A nanobody against a TACK group thioredoxin

The target is a thioredoxin from the TACK group of archaea, a member of a family of small redox proteins. Its binding site joins a largely nonpolar helical surface to a neighbouring strand and loop.

Target sequence: MNPDEVGELVRNRDYVVLDCWAPWCAPCHVLGAMLRDLAPKYPEITFARINVQRYPEFQERMEIFGLPTLLAWRKGKLVLRMPGVPDWRTLRSTLDDLVTGE

Starting nanobody: QVQLVESGGSLVQPGGSLRLSCAASGRTSSIKLMGWFRQAPGKEREFVAAIFWSDDSTNYADSAKGRFTLSRDNTKNTVYLQMNSLKPDDTAVYYCAALLKNPRGGPAAQTFYWGQGTQVTVSS

Predicted starting complex, target first:
Amino acid sequence: MNPDEVGELVRNRDYVVLDCWAPWCAPCHVLGAMLRDLAPKYPEITFARINVQRYPEFQERMEIFGLPTLLAWRKGKLVLRMPGVPDWRTLRSTLDDLVTGE
Amino acid sequence: QVQLVESGGSLVQPGGSLRLSCAASGRTSSIKLMGWFRQAPGKEREFVAAIFWSDDSTNYADSAKGRFTLSRDNTKNTVYLQMNSLKPDDTAVYYCAALLKNPRGGPAAQTFYWGQGTQVTVSS
């Protein structure tokens, strides 16, 4: 996904979760697999991925200093920046909070 | 400060089974997760499976689901990858990997500690 497509999702969807990754980042693939397994349990959330190696200006603008980094928006507002691979409990509670915490 | 030693790689026939082991030593109290990646000739290293130290929960790549099982010995710092229904496409060097806890944390890029690898060959 490119940065313009990310912007469209953030403007048009209530909940967006963005997986920021790069091909050289082995831990990124663990988080990606975790999110793929969890996504069916959160139909309210739009899940997307961006390869920040392809979009270094996006990485800089979003202040992504480490990989993986999970970003989340609620109704167009950035509400989460989570660097690193979380454990399953933390990831589930983070997604639960996103959809329930108005 | 974590060292990883894989074992169990072998030549097996298609449809066969194989069990890989990875023993961790050094600062093992800091392990957050351990797992397996693999690399076939001419391809990029790809994720296979991971197990989290906190609750033994597991996560698998699509290519491994239903055929491979990752488990851990509770009394040792060792993980096991049981591989069933092996196919020629599973031929690769299998690398054990460990990710350590970040006890204080700026959002730095995470990286794995790697073992030296063990060869798995599936061929008739």

Numbering runs sequentially along each chain and follows no antibody scheme. The helical part of the site runs from target Ala26 to Asp37, and the other part from Pro83 to Trp88. All structures and changes in binding described here are computed, and none has been checked by measurement. Each mutant is made from, and compared with, the best design so far, called the template. Substitutions are always in the nanobody.

The first mutant carries p.Phe112Trp in CDR3, where the phenyl ring rests on target Ala26, Pro27 and Val30. This is expected to hurt binding greatly. No reliable complex emerges, perhaps because the larger indole cannot fit against the helix.

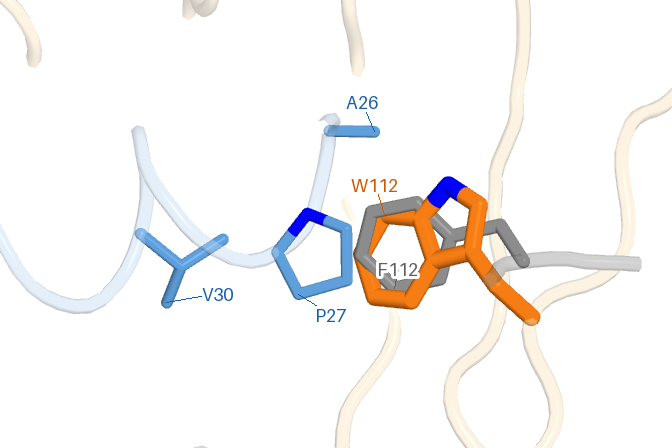
The p.Phe112Trp substitution beside target Ala26, Pro27 and Val30, with the old side chain gray, the new one orange and target residues blue. Only one of the repeated predictions is pictured each time, with dashes for its possible hydrogen bonds; only those that persist from model to model count as bonds in the text.

With p.Phe112Ile, an aliphatic side chain replaces the same ring over Ala26, Pro27 and Val30. It is expected to hurt badly, and the model finds no convincing placement for the nanobody. Isoleucine branches close to the backbone, a shape that may suit this spot poorly.

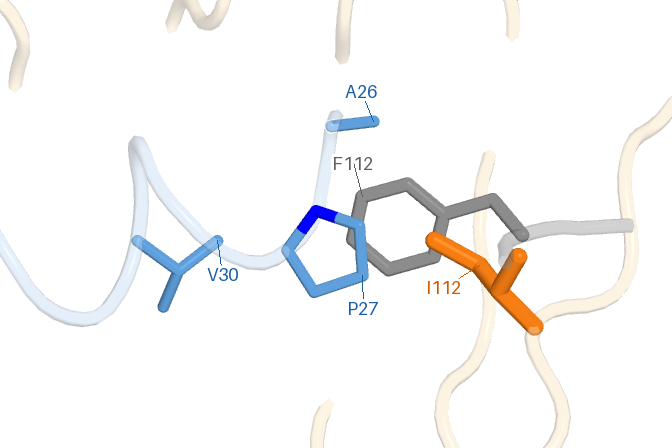
The p.Phe112Ile substitution with target Ala26, Pro27 and Val30.

Another mutant combines p.Ala50Pro in CDR2 with p.Pro107Val and p.Ala108Leu in CDR3. Ala50 grazes target Val30, Pro107 lies against Pro83, and Ala108 brushes Gly66 and Leu67. The set is expected to hurt severely and gives no dependable complex. Moving prolines could disturb the backbone, but no single substitution can be blamed.

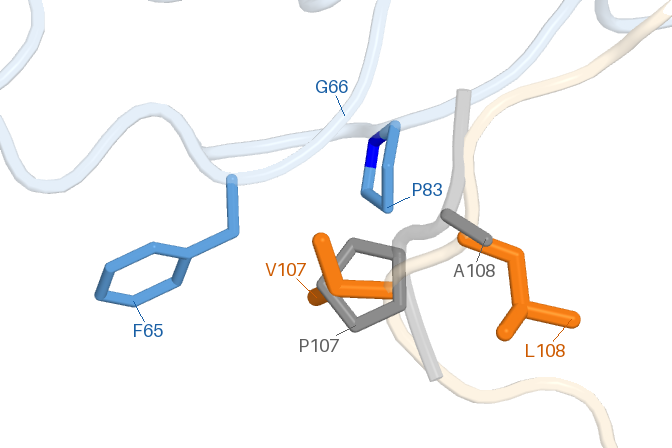
The p.Pro107Val and p.Ala108Leu substitutions with target Phe65, Gly66 and Pro83.

The substitution p.Phe112Val returns to the ring that covers target Ala26, Pro27 and Val30. It is expected to hurt greatly, with the binding mode left uncertain. Valine is short and branches as isoleucine does, so being nonpolar seems not to be enough here.

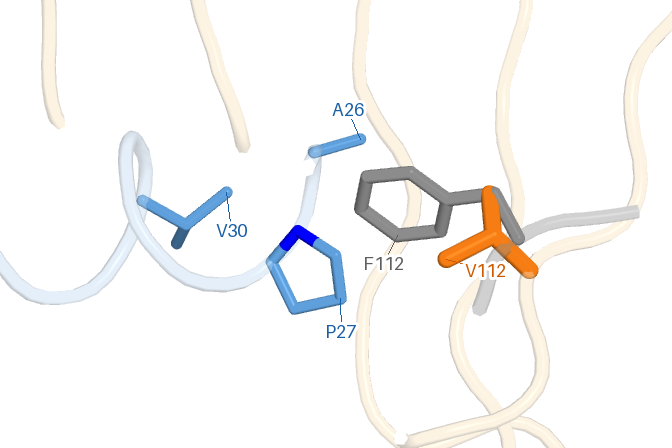
The p.Phe112Val substitution with target Ala26, Pro27 and Val30.

In CDR2, p.Phe52Glu replaces a ring that lies against target Met34, Val85, Asp87 and Trp88. The change is expected to hurt severely, and no credible arrangement is found. A carboxylate would probably be costly to bury among these nonpolar groups, and Asp87 could repel it.

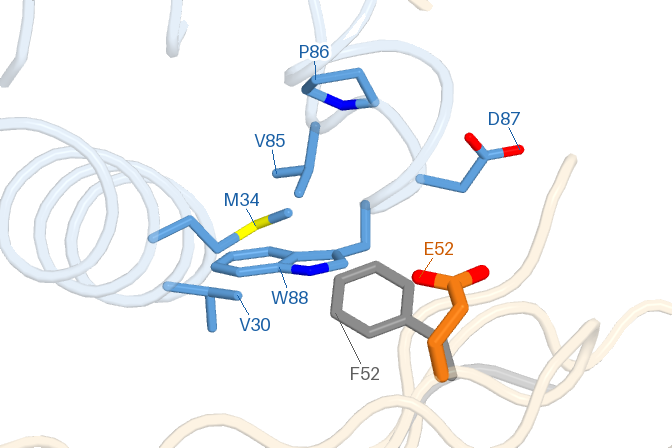
The p.Phe52Glu substitution with target Val30, Met34, Val85, Pro86, Asp87 and Trp88.

The substitutions p.Ala50Leu, p.Ser54Ile and p.Pro107Ala come together. Ala50 and Ser54 lightly touch target Val30 and Asp87, respectively, while Pro107 rests on Pro83. This mutant is expected to hurt badly and yields no trustworthy complex. Crowding in CDR2 and a loosened CDR3 are both possible causes. The starting design is still the template.

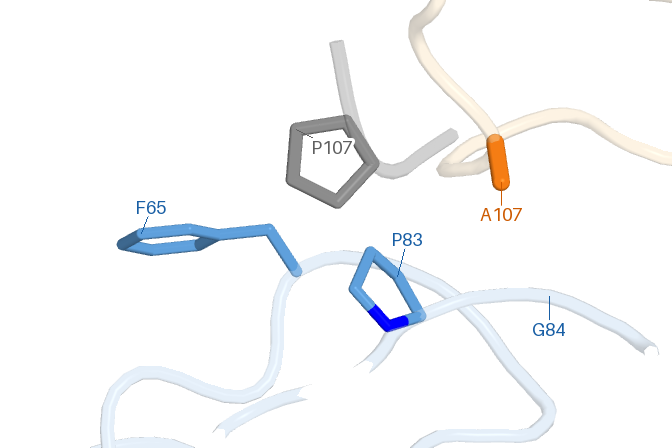
The p.Pro107Ala substitution, with the mutant laid onto the template's pose, near target Phe65, Pro83 and Gly84.

A further mutant joins p.Lys32Trp in CDR1 to p.Lys101Pro and p.Ala108Gly in CDR3. Lys32 hydrogen-bonds to the backbone of target Val85, Lys101 has no lasting contact, and Ala108 skims Gly66 and Leu67. The combination is expected to help, and it becomes the template. Trp32 keeps the hydrogen bond and also lies against Pro86 and Asp87. Pro101 has no steady partner, and Gly108 grazes Pro83 and Gly84.

Elsewhere, nanobody Thr58 gains a backbone hydrogen bond to target Trp88, Asn59 trades its bond to Asp37 for one to the Val30 backbone, and Asp62 nears the like-charged Asp37. Ser57 and Pro107 no longer pack against Trp88 and Pro83, respectively. An indole that both donates a hydrogen bond and covers a proline is a plausible source of the gain, though the substitutions are not tested separately.

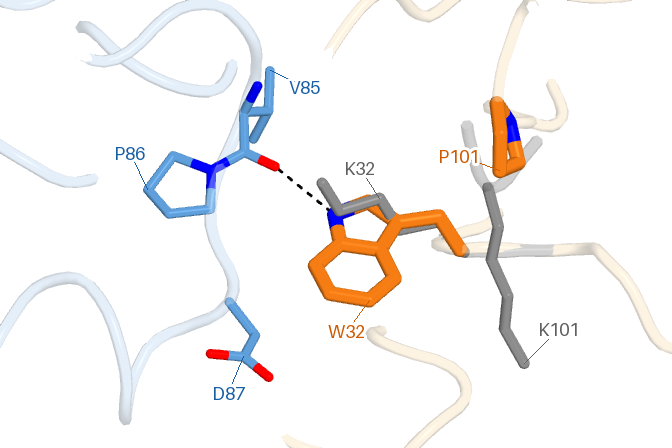
The p.Lys32Trp and p.Lys101Pro substitutions with target Val85, Pro86 and Asp87.

On this template, p.Phe112Leu replaces a ring that now contacts target Ala26 and Pro27. It is expected to hurt, and is not kept. Leu112 retains only Pro27, and its forked end may fit the helix less closely than the flat ring.

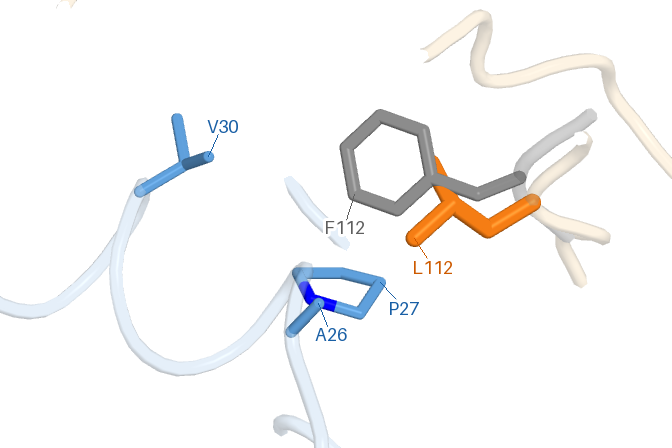
The p.Phe112Leu substitution with target Ala26, Pro27 and Val30.

The mutant p.Phe52Thr puts a small polar residue in place of the ring against target Met34, Val85, Asp87 and Trp88. This is expected to hurt greatly. Thr52 reaches only Asp87, nanobody Thr58 loses its bond to Trp88, and Ser57 and Asn59 revert to their earlier contacts. The ring thus seems both to cover nonpolar surface and to position its neighbours.

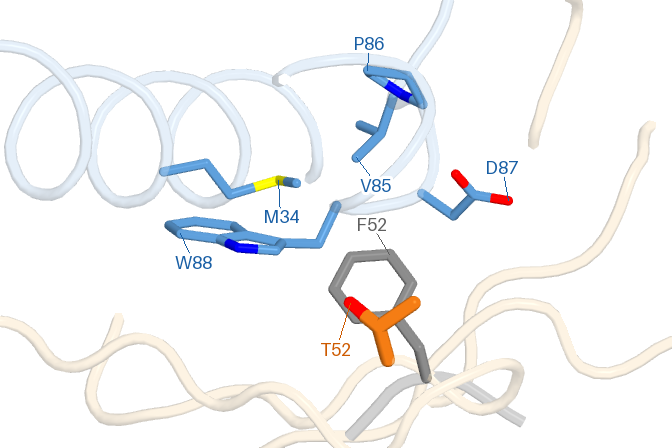
The p.Phe52Thr substitution with target Met34, Val85, Pro86, Asp87 and Trp88.

In CDR3, p.Leu99His alters a side chain that bridges target Pro27 and Val85. It is expected to hurt severely, leaving no reliable model of the complex. A polar imidazole would probably lack hydrogen-bond partners between these hydrocarbon side chains.

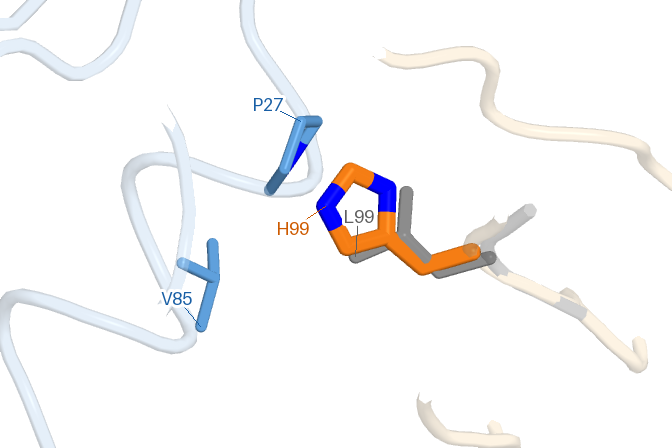
The p.Leu99His substitution with target Pro27 and Val85.

Next come p.Leu33Val in CDR1 and p.Ser54Pro and p.Thr58Gly in CDR2, made together. Leu33 grazes target Val30 and Val85, Ser54 brushes Asp87, and the Thr58 backbone bonds to Trp88. The mutant is expected to hurt badly, and its position on the target is unresolved. Proline and glycine might reshape CDR2, but the individual effects are unknown.

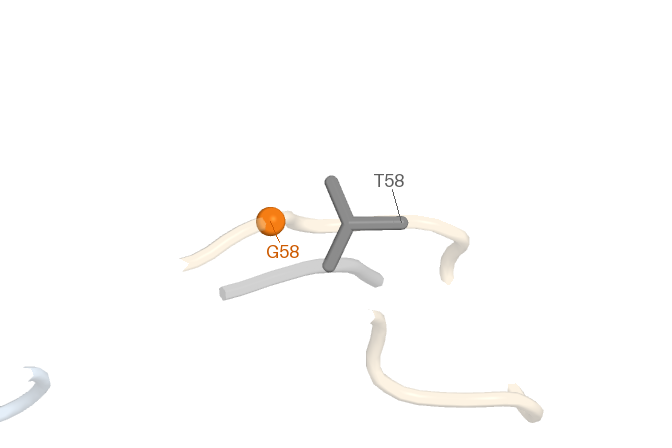
The p.Thr58Gly substitution, with no target residue close enough to be drawn.

With p.Gly108Arg, a long, charged side chain enters where glycine only skims target Pro83 and Gly84. It is expected to hurt. Arg108 does lie against Pro83, so added contact alone does not explain the result. The arginine forms no salt bridge with the target, and the loop may need the freedom of glycine.

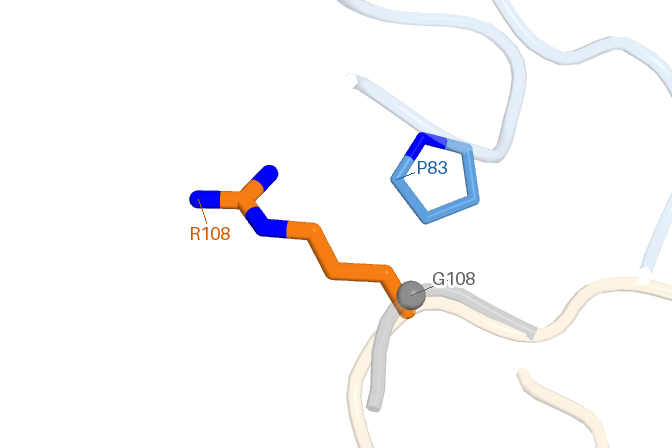
The p.Gly108Arg substitution with target Pro83.

The substitution p.Ala50Ser adds a hydroxyl to a residue at the edge of target Val30. It is expected to help, and this mutant becomes the template. Ser50 still makes only glancing contact, but nanobody Phe52 gains Pro86 and Phe112 regains Val30, while Asn59 leaves Ala33. The benefit may be indirect, through a small adjustment of the surrounding side chains.

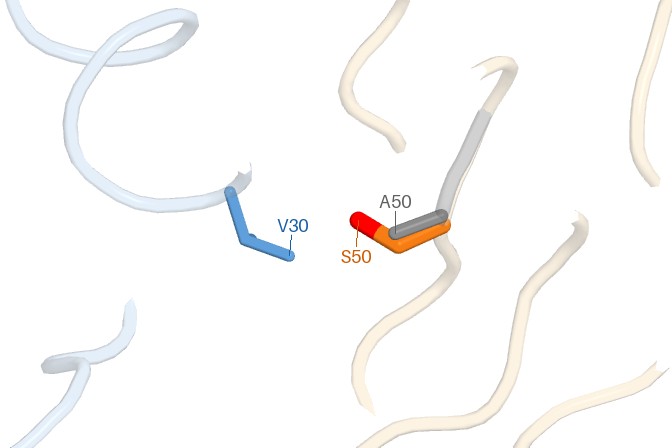
The p.Ala50Ser substitution with target Val30.

In p.Phe52Leu, leucine replaces the ring now lying against target Met34, Pro86, Asp87 and Trp88. The change is expected to hurt greatly, and no convincing complex results. Leucine preserves the nonpolar character, which suggests that the size or flatness of the ring matters too.

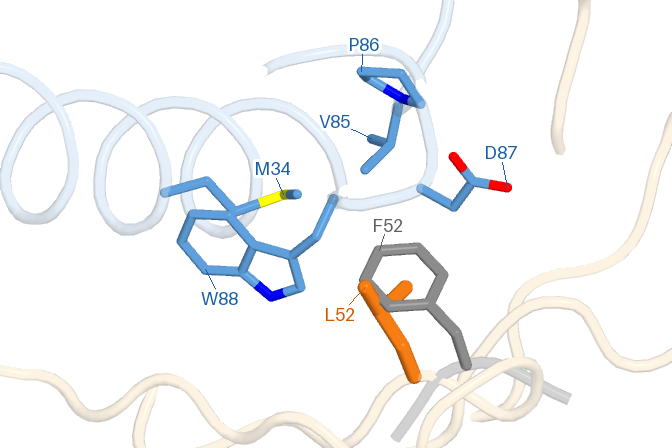
The p.Phe52Leu substitution with target Met34, Val85, Pro86, Asp87 and Trp88.

The mutant p.Phe52Met offers a flexible chain to the same patch of Met34, Pro86, Asp87 and Trp88. It is expected to hurt severely. Met52 keeps Met34 and Asp87 but misses Pro86 and Trp88. Nanobody Thr58 again loses its bond to Trp88, although Asn59 recovers Ala33. A slender chain apparently cannot span the patch as the ring does.

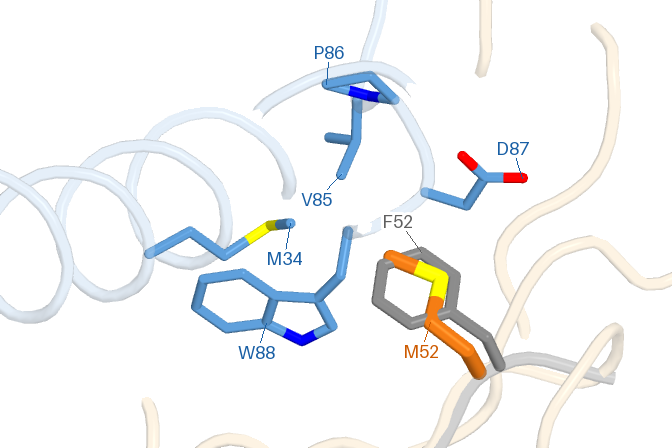
The p.Phe52Met substitution with target Met34, Val85, Pro86, Asp87 and Trp88.

With p.Phe112Met, that flexible chain replaces the ring over target Ala26, Pro27 and Val30. This is expected to help, and the mutant becomes the template. Met112 packs only against Pro27, as leucine does, so the contacts do not account for the difference. An unbranched chain may settle against the helix with less strain, although the other replacements here are made on earlier templates.

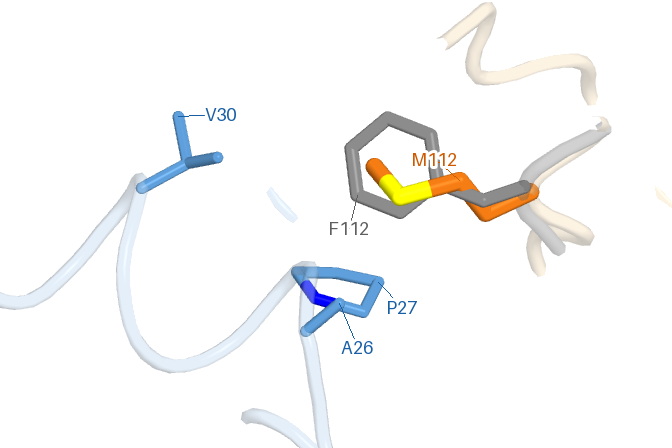
The p.Phe112Met substitution with target Ala26, Pro27 and Val30.

This mutant is the best design overall, carrying p.Lys32Trp, p.Ala50Ser, p.Lys101Pro, p.Ala108Gly and p.Phe112Met. It is predicted to bind far better than the starting nanobody, and its interface is modelled with confidence.

Final nanobody: QVQLVESGGSLVQPGGSLRLSCAASGRTSSIWLMGWFRQAPGKEREFVASIFWSDDSTNYADSAKGRFTLSRDNTKNTVYLQMNSLKPDDTAVYYCAALLPNPRGGPGAQTMYWGQGTQVTVSS

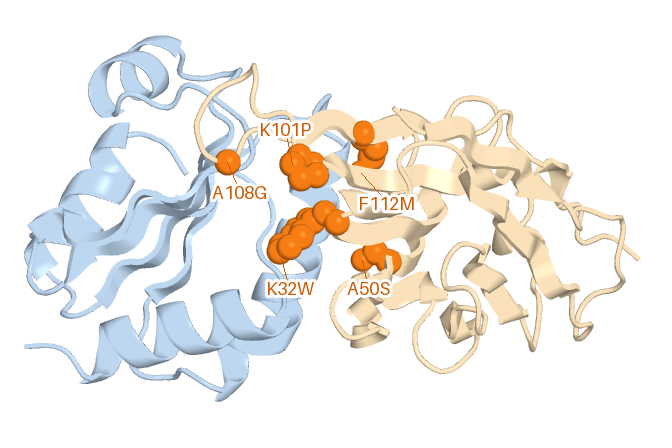
The final complex, with the target pale blue, the nanobody pale orange and side chains that differ from the start shown as orange spheres.

For this target, the predictions favor broad nonpolar coverage secured by hydrogen bonds to the target backbone. Nanobody position 52 calls for phenylalanine, which spans target Met34 and the stretch from Val85 to Trp88. Position 99 suits leucine between target Pro27 and Val85, and position 112 does best with methionine against Pro27, followed by phenylalanine. Tryptophan at 32, together with Pro101 and Gly108, is favored as a set, and position 50 suits a small serine.

Other contacts support this core but are not tested individually. Framework Phe37 and Trp114 cover target Ala26, while Phe47 covers His29, Val30 and Ala33. Nanobody Gln110 and Asn59 bond to the backbones of target Val85 and Val30, respectively, Thr58 bonds to Trp88, and Lys65 forms a salt bridge with Asp37.

The predictions argue against polar or aliphatic replacements for the ring at 52, histidine at 99, arginine at 108, and tryptophan or branched aliphatic side chains at 112. Nonpolar character alone does not appear sufficient, because each patch on the target favors a particular shape.